Mutating a minibinder against KaiA

The target is the circadian clock oscillator protein KaiA, from Cyanophyceae.

Target sequence: MRTADRQALLQQLKLDYSHILINYFTPDAPSPEKIDKFINALFCANIPVPQIIEMHMELIDEFSVQLKLEGLSDDTLLDYRLTLIDILAHLCELYRRSVPK

Starting minibinder: QRLESFFSFDEEEQEELDRLLLALPKAMLKIFFENDIRLNRKRWRKAILKARAALKAEKEESGEVSDEAILRILRKAMYQFVQEEKEESEEEEE

The predicted pose of the binder on its target:
């Protein structure tokens, strides 16, 4: 995959993830199918966990800038961390299932 | 193994990353893989909501939730979830 194509893919994944983060603990929580689609996209693109965490932290910074805040509230940061943990738990299970026994 | 490469971090690259977010996925992967846990979405979501409530209760009691307290509570929730899932699997065997 060319570097430019991979960067475009990462930007699309980052956008998808931002919508999951914002909505996860709200009434507009993404459906299980939408979350599965995101997780499968991460898996198929072989996105390593460190890169997913960098994506998460970049979004936190961008959200603070976009909202012109001195940072996100502790409750919001906690909710985003819990959302990431859910995503990574399902990704880990997917990797485990992909390994022959 | 692919799982090990999945969590490949260079320590120097890790300086800028949140230590909690780095440590928790590694522990979770180790626990789930070693115990062959199948992640039931509804039970796992309940475990996350329970951990969220515990963190909020800690904040009310202490006035803040340190990164260490977050790690402690989340690790406890994951171990409890794994233990409960192992008991469910044993009960479901014929």
């Amino acid at each position: 995959m060319r570097t430019a194509d991979r960067q475009a893919l990462l930007q699309q994944l980052k956008l998808d993830y931002s919508h999951i983060l914002i909505n996860y603990f709200t009434p507009d929580a993404p459906s299980p199918e939408k979350i599965d689609k995101f997780i499968n996209a991460l898996f198929c693109a072989n996105i390593p966990v460190p890169q997913i965490i960098e994506m998460h932290m970049e979004l936190i910074d961008e959200f603070s800038v976009q909202l012109k805040l001195e940072g996100l509230s502790d409750d919001t940061l906690l909710d985003y961390r819990l959302t990431l943990i859910d995503i990574l738990a399902h990704l880990c299970e997917l990797y485990r299932r992909s390994v022959p026994k | 193994q692919r799982l090990e490469s999945f969590f490949s971090f260079d320590e120097e690259e890790q300086e800028e990353l949140d230590r909690l977010l780095l440590a928790l996925p590694k522990a979770m992967l180790k626990i789930f893989f070693e115990n062959d846990i199948r992640l039931n979405r509804k039970r796992w979501r309940k475990a996350i909501l329970k951990a969220r409530a515990a963190l909020k209760a800690e904040k009310e009691e202490s006035g803040e939730v340190s990164d260490e307290a977050i790690l402690r509570i989340l690790r406890k929730a994951m171990y409890q979830f794994v233990q409960e899932e192992k008991e469910e699997s044993e009960e479901e065997e014929e």

All structures and outcomes described here come from computation, and none reflects a measured affinity.

1. Arg52Ala, in helix 4 of the binder, reduces predicted binding relative to the starting design. Arginine lies against the target's Phe25 and Leu82 and forms a salt bridge with its Asp79, whereas alanine reaches only Phe25. The site probably rewards both length and positive charge, so Arg52 stays.

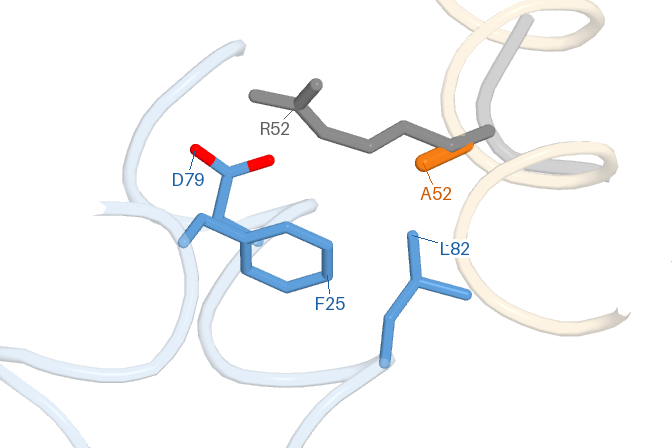
Arg52Ala, with the old side chain in gray, the new one in orange, and target residues Phe25, Asp79 and Leu82 in blue. In every panel, a dashed line is a polar contact in that particular model; some don't hold up in repeat predictions, and the text doesn't count them.

2. The loop mutation Ile37Asp also scores below the starting design. Ile37 hydrogen-bonds to target Arg96 through its backbone, which aspartate could in principle do too. The mutant cannot be placed reliably on the target, so the cause is uncertain, although repulsion from the nearby target Glu93 is one possibility.

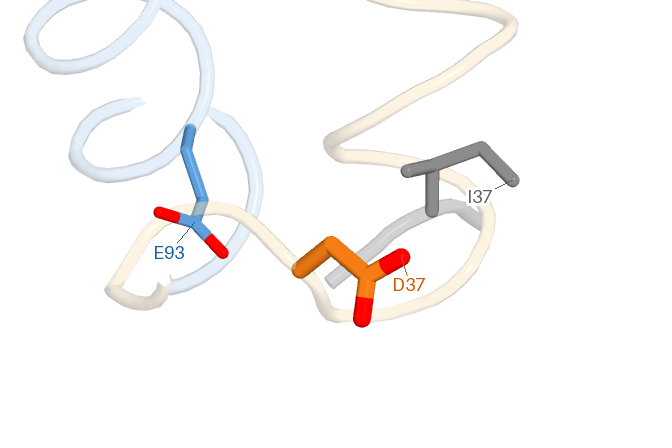
Ile37Asp, superimposed on the earlier design's pose, near target Glu93.

3. Combining Leu20Trp in helix 3 with Leu49Phe in helix 4 leaves predicted binding essentially unchanged. Leu20 only grazes target Arg81, and tryptophan finds no consistent partner. Phe49 rests on target Phe25 just as leucine does. The larger rings reach nothing new, and neither is kept.

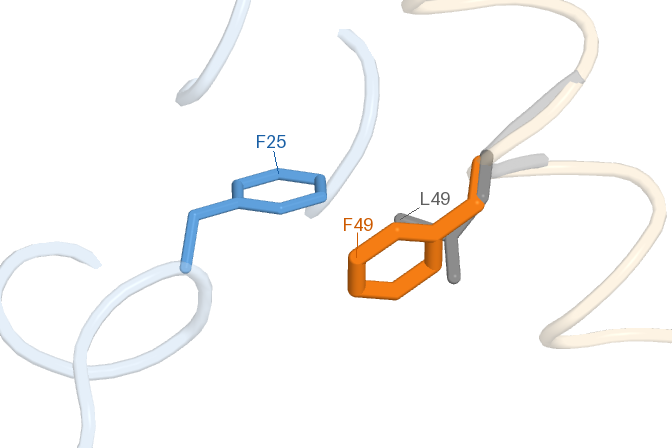
Leu49Phe beside target Phe25.

4. Arg45Val, in helix 4, is predicted to impair binding and is discarded. Arginine both packs against and hydrogen-bonds to target Tyr24, which valine hardly reaches. A short, branched side chain may be a poor choice at this helical position.

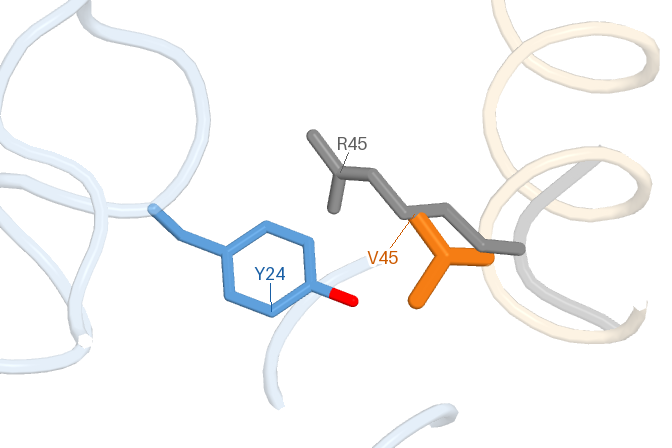
Arg45Val beside target Tyr24.

5. A design with Phe33Val in helix 3 and Arg45Phe scores level with the start and is set aside. Val33 still touches target Arg96. Phe45 gives up the hydrogen bond but lies against target Tyr24 and Phe25, suggesting that broader packing can substitute for the polar contact.

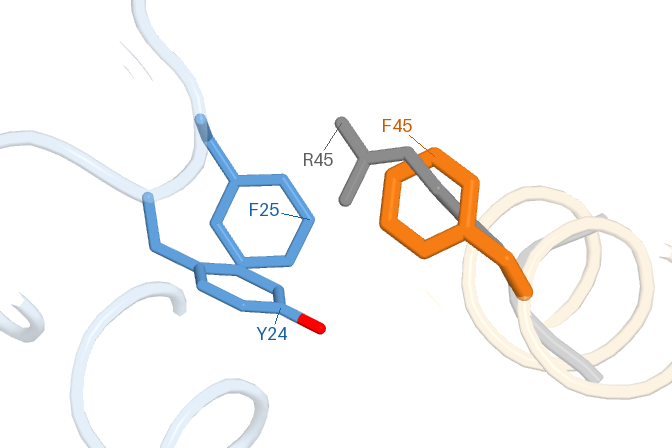
Arg45Phe with target Tyr24 and Phe25.

6. With Phe9Leu, in the loop after helix 1, predicted binding is unchanged. Phenylalanine covers target Val49 and Pro50, while leucine retains only Pro50. The ring appears dispensable, but the starting sequence remains the best design so far.

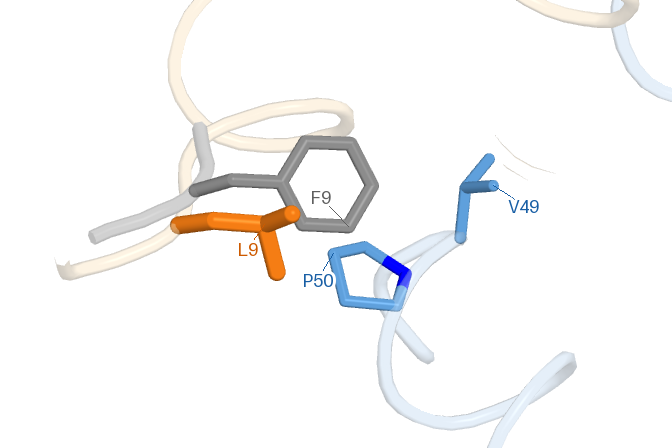
Phe9Leu with target Val49 and Pro50.

7. Arg45Lys and Lys56Arg, both in helix 4, together improve predicted binding. Lys45 keeps the packing against target Tyr24 without the hydrogen bond. Lys56 has no stable target contact, but Arg56 forms salt bridges with target Asp75 and Asp79. Its broad guanidinium group plausibly suits this acidic patch, although neither mutation is tested alone. Both are carried forward.

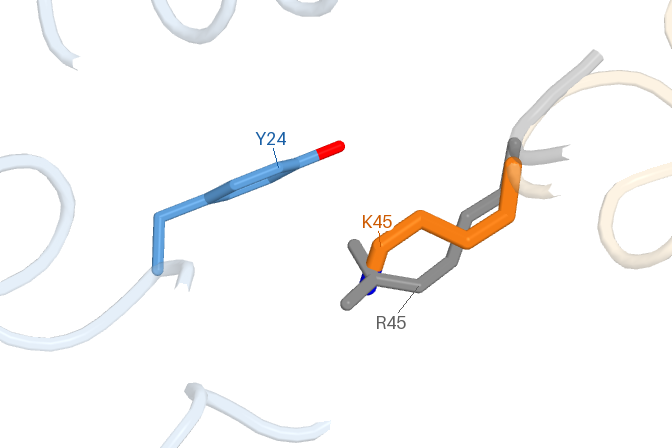
Arg45Lys next to target Tyr24.

8. Adding Ser5Asn, in helix 1, to design 7 makes no appreciable difference to predicted binding. Neither serine nor asparagine engages the target consistently in these models, and the mutation is not adopted.

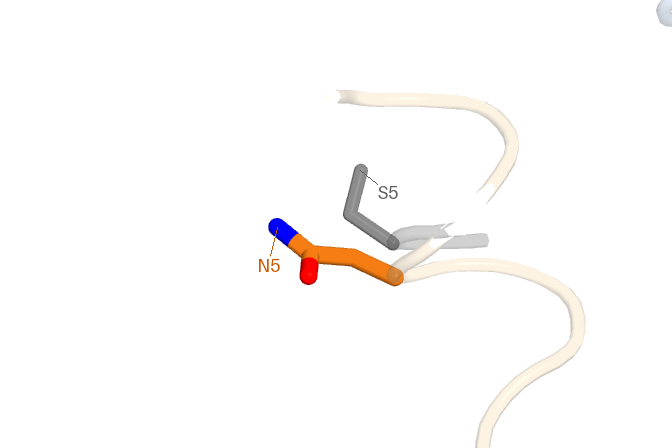
Ser5Asn, with no target residue close enough to be drawn.

9. Leu21Gln, in helix 3, scores about the same as design 7. Packing against target Arg81 gives way to a backbone-mediated hydrogen bond with that residue, perhaps an even trade. Binder Lys45 also loses touch with target Tyr24, so that contact may not be essential. Leu21 is retained.

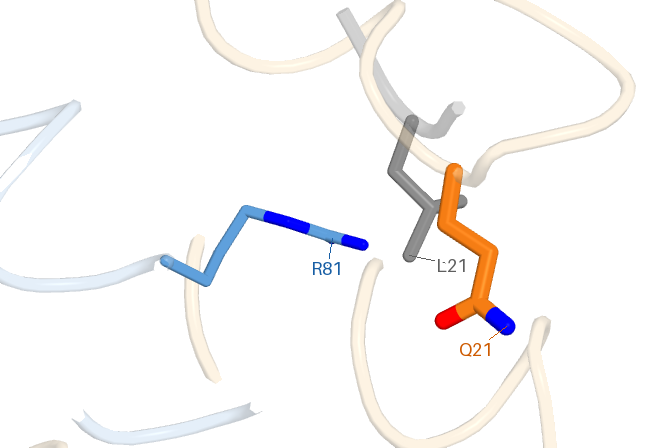
Leu21Gln beside target Arg81.

10. Phe33Tyr leaves predicted binding where it was. Either ring lies against target Arg96, and the added hydroxyl finds no hydrogen-bonding partner on the target. Together with design 5, this suggests a tolerant position. Design 7 is still the best design so far.

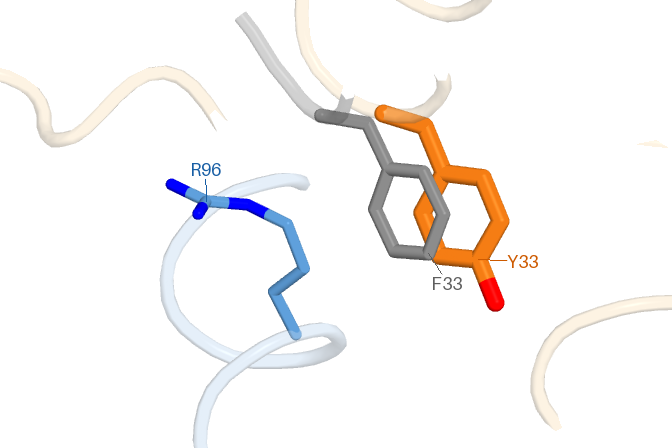
Phe33Tyr beside target Arg96.

11. Pairing Phe6Ala in helix 1 with Arg52Thr is predicted to diminish binding sharply, and both are dropped. Phe6 normally sits among target Val49, Leu91 and Tyr95, while Arg52 engages target Phe25, Leu82 and Asp79. No trustworthy arrangement of the mutant complex emerges. Shortening both side chains probably weakens separate anchoring sites, but the loss cannot be divided between them.

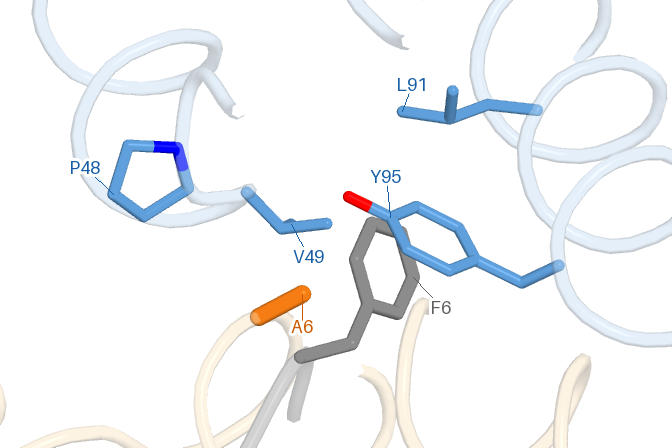
Phe6Ala with target Pro48, Val49, Leu91 and Tyr95.

12. Leu55Phe, in helix 4, performs on a par with design 7 in silico. Leucine touches target Leu82, and phenylalanine extends to target Leu78 as well. This hydrophobic surface seems to accept the ring without rewarding it, so leucine stays.

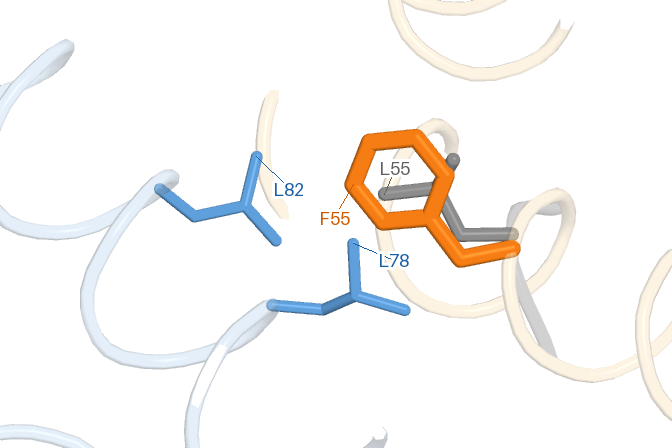
Leu55Phe with target Leu78 and Leu82.

13. Predicted binding is reduced by Phe32Arg, in helix 3. Phenylalanine covers the small, nonpolar Ala89 of the target. Arginine instead makes a salt bridge with target Glu93, but also approaches the positively charged target Arg96. Lost hydrophobic packing and charge repulsion likely outweigh the new ion pair, and the mutation is rejected.

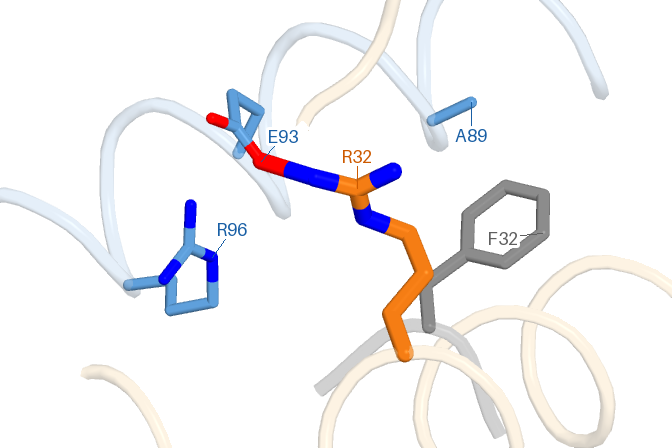
Phe32Arg with target Ala89, Glu93 and Arg96.

14. Ser5Asn combined with Leu29Trp, in helix 3, outperforms design 7 in silico. Leu29 contacts target Leu88 and Cys92, whereas the larger indole spans Cys92, Tyr95 and Arg96. Asn5 now packs against target Pro48 and Tyr95, hydrogen-bonds to the latter, and makes a backbone-to-backbone hydrogen bond with target Val49. Since Ser5Asn alone is neutral, tryptophan appears to drive the gain, possibly with help from asparagine. This becomes the best design so far.

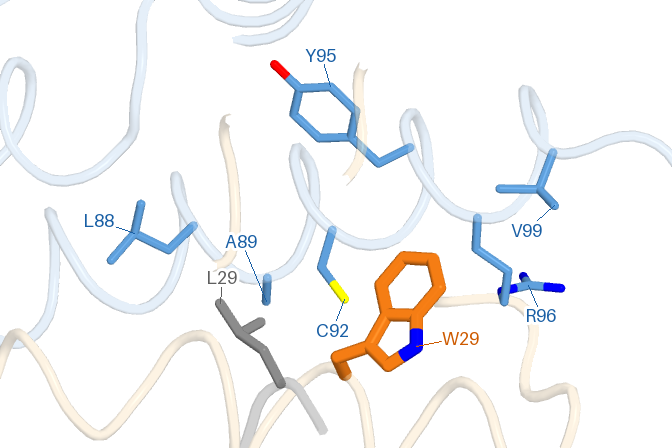
Leu29Trp among target Leu88, Ala89, Cys92, Tyr95, Arg96 and Val99.

15. The loop mutation Leu39Tyr, together with Lys45Gln, scores far below design 14. Tyr39 preserves leucine's contacts with target Ala89, His90 and Glu93 and adds a hydrogen bond to Asp86. Gln45 exchanges packing for a hydrogen bond with target Tyr24. However, binder Arg41 and Trp44 no longer pack against target His90, and binder Ile37 loses its backbone bond to target Arg96. Tyrosine may crowd its neighbours, though glutamine could share responsibility. Neither is kept.

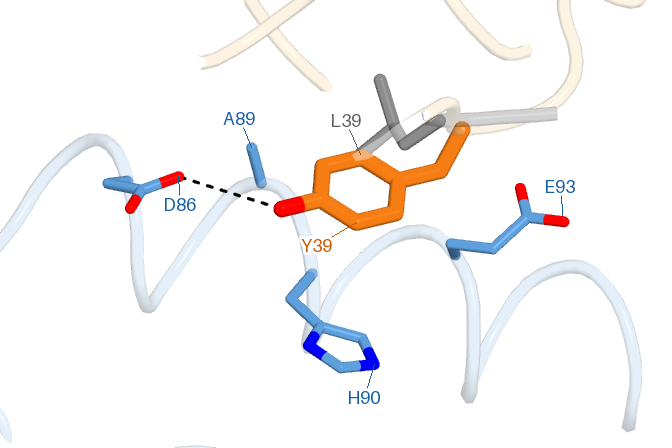
Leu39Tyr with target Asp86, Ala89, His90 and Glu93.

16. Phe9Leu with Leu21Glu has no clear effect on predicted binding. Leu9 maintains contact with target Pro50. Glu21 leaves target Ile53 and Leu84 for Met57 and a salt bridge with Arg81, while binder Leu17 loses its packing against target Ile53, Glu54 and Met57. Gains and losses may cancel, and design 14 stands.

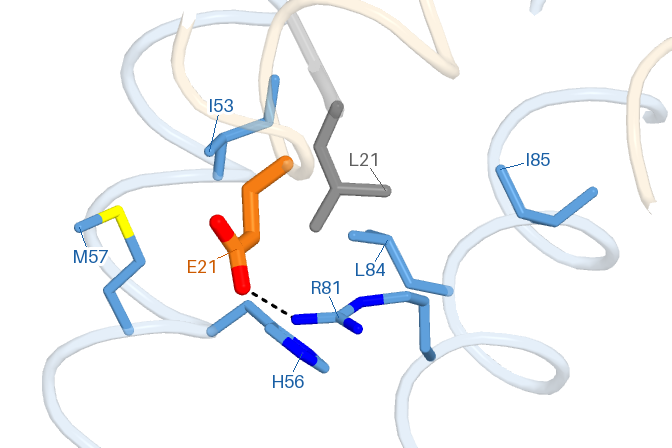
Leu21Glu among target Ile53, His56, Met57, Arg81, Leu84 and Ile85.

17. The reversion Trp29Leu, with Asp67Leu in helix 5, underperforms design 14 in silico and is discarded. Leu29 holds target Cys92 but misses Tyr95 and Arg96, and Leu67 cannot replace aspartate's salt bridge with target Arg81. The result fits a preference for tryptophan at position 29, but either mutation could contribute.

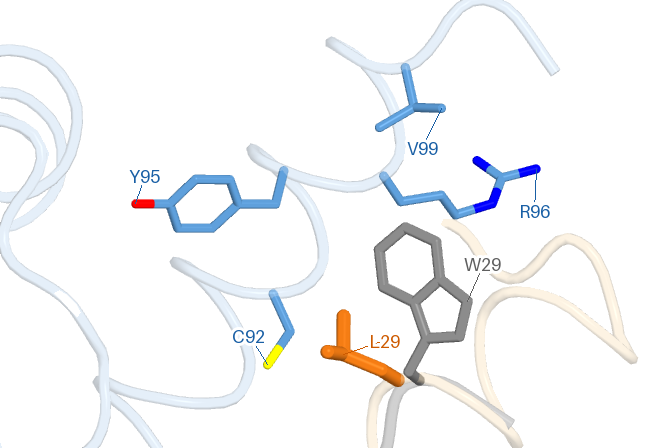
Trp29Leu with target Cys92, Tyr95, Arg96 and Val99.

18. Pro25Ala, in helix 3, is predicted to boost binding over design 14 and is carried forward. Proline rests on target Val49, while alanine only brushes Val49, Ile53 and Leu88, so direct contacts do not explain the gain. Removing a proline may let the helix settle more favorably. Consistent with a small adjustment, binder Leu21 and Phe33 newly reach target His56 and Cys92, respectively, although some other contacts disappear.

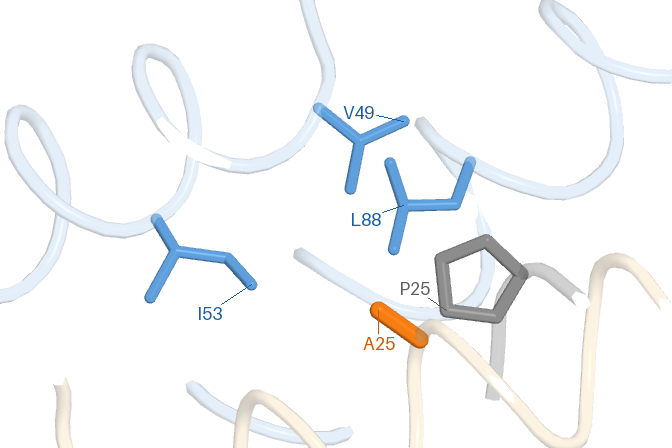
Pro25Ala with target Val49, Ile53 and Leu88.

19. Leu24Tyr, in the binder's helix 3, scores below design 18. Both side chains lie against target Ile85, but with tyrosine present, binder Met28 loses that same partner and binder Phe33 loses target Cys92. The bulkier ring may disturb packing along the helix, despite new contacts elsewhere.

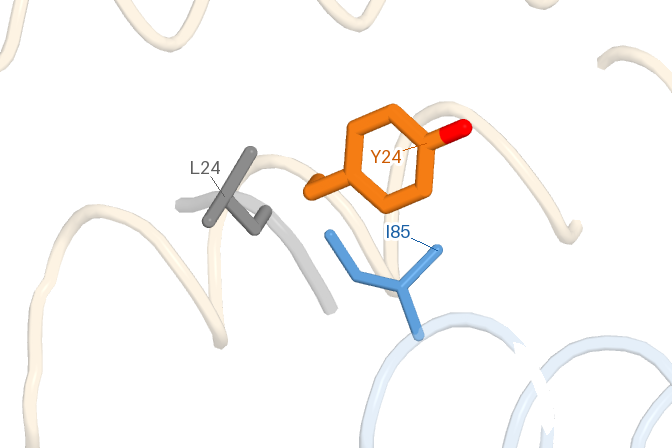
Binder mutation Leu24Tyr beside target Ile85.

Design 18 is the best overall. It carries Ser5Asn, Pro25Ala, Leu29Trp, Arg45Lys and Lys56Arg, its predicted binding is greatly improved over the start, and its interface is modelled with confidence.

Final sequence: QRLENFFSFDEEEQEELDRLLLALAKAMWKIFFENDIRLNRKRWKKAILKARAALRAEKEESGEVSDEAILRILRKAMYQFVQEEKEESEEEEE

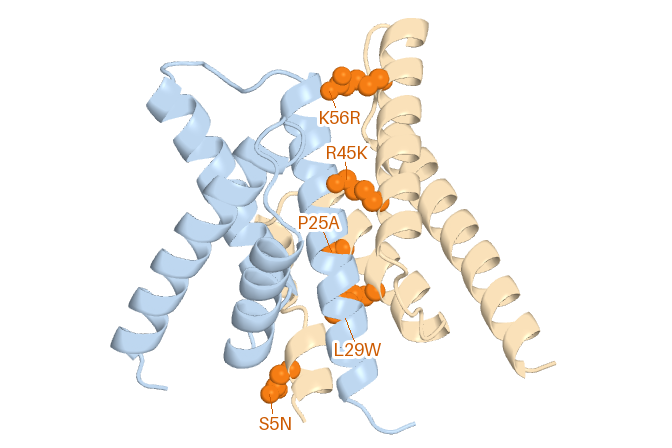
The final complex, with the target in pale blue, the binder in pale orange, and side chains that differ from the start as orange spheres.

The predictions favor a binder that covers KaiA's hydrophobic surface and brings positive charge to its acidic patch. In the final model, binder Phe6 lies against target Val49, Leu91 and Tyr95. Binder Leu24, Met28, Trp29 and Phe32 cover the target helix from Ile85 to Tyr95, with a large aromatic apparently preferred at position 29 and alanine favored over proline at 25. Binder Leu39 and Trp44 combine packing around target Ala89 with hydrogen bonds to Glu93 and Asp86, respectively. Long, basic side chains at binder positions 52, 56 and 59 meet target Asp75 and Asp79, with the clearest evidence for Arg52.

Binder positions 9, 21, 33, 49 and 55 tolerate the substitutions tried, without benefit. The predictions disfavor shortening Arg52, or placing valine at 45, arginine at 32, aspartate at 37 or tyrosine at 24. Alanine at 6 and tyrosine at 39 are also suspect, although each appears only in a double mutation. An added hydrogen bond or salt bridge brings no predicted advantage in these designs when it displaces hydrophobic packing at the same position.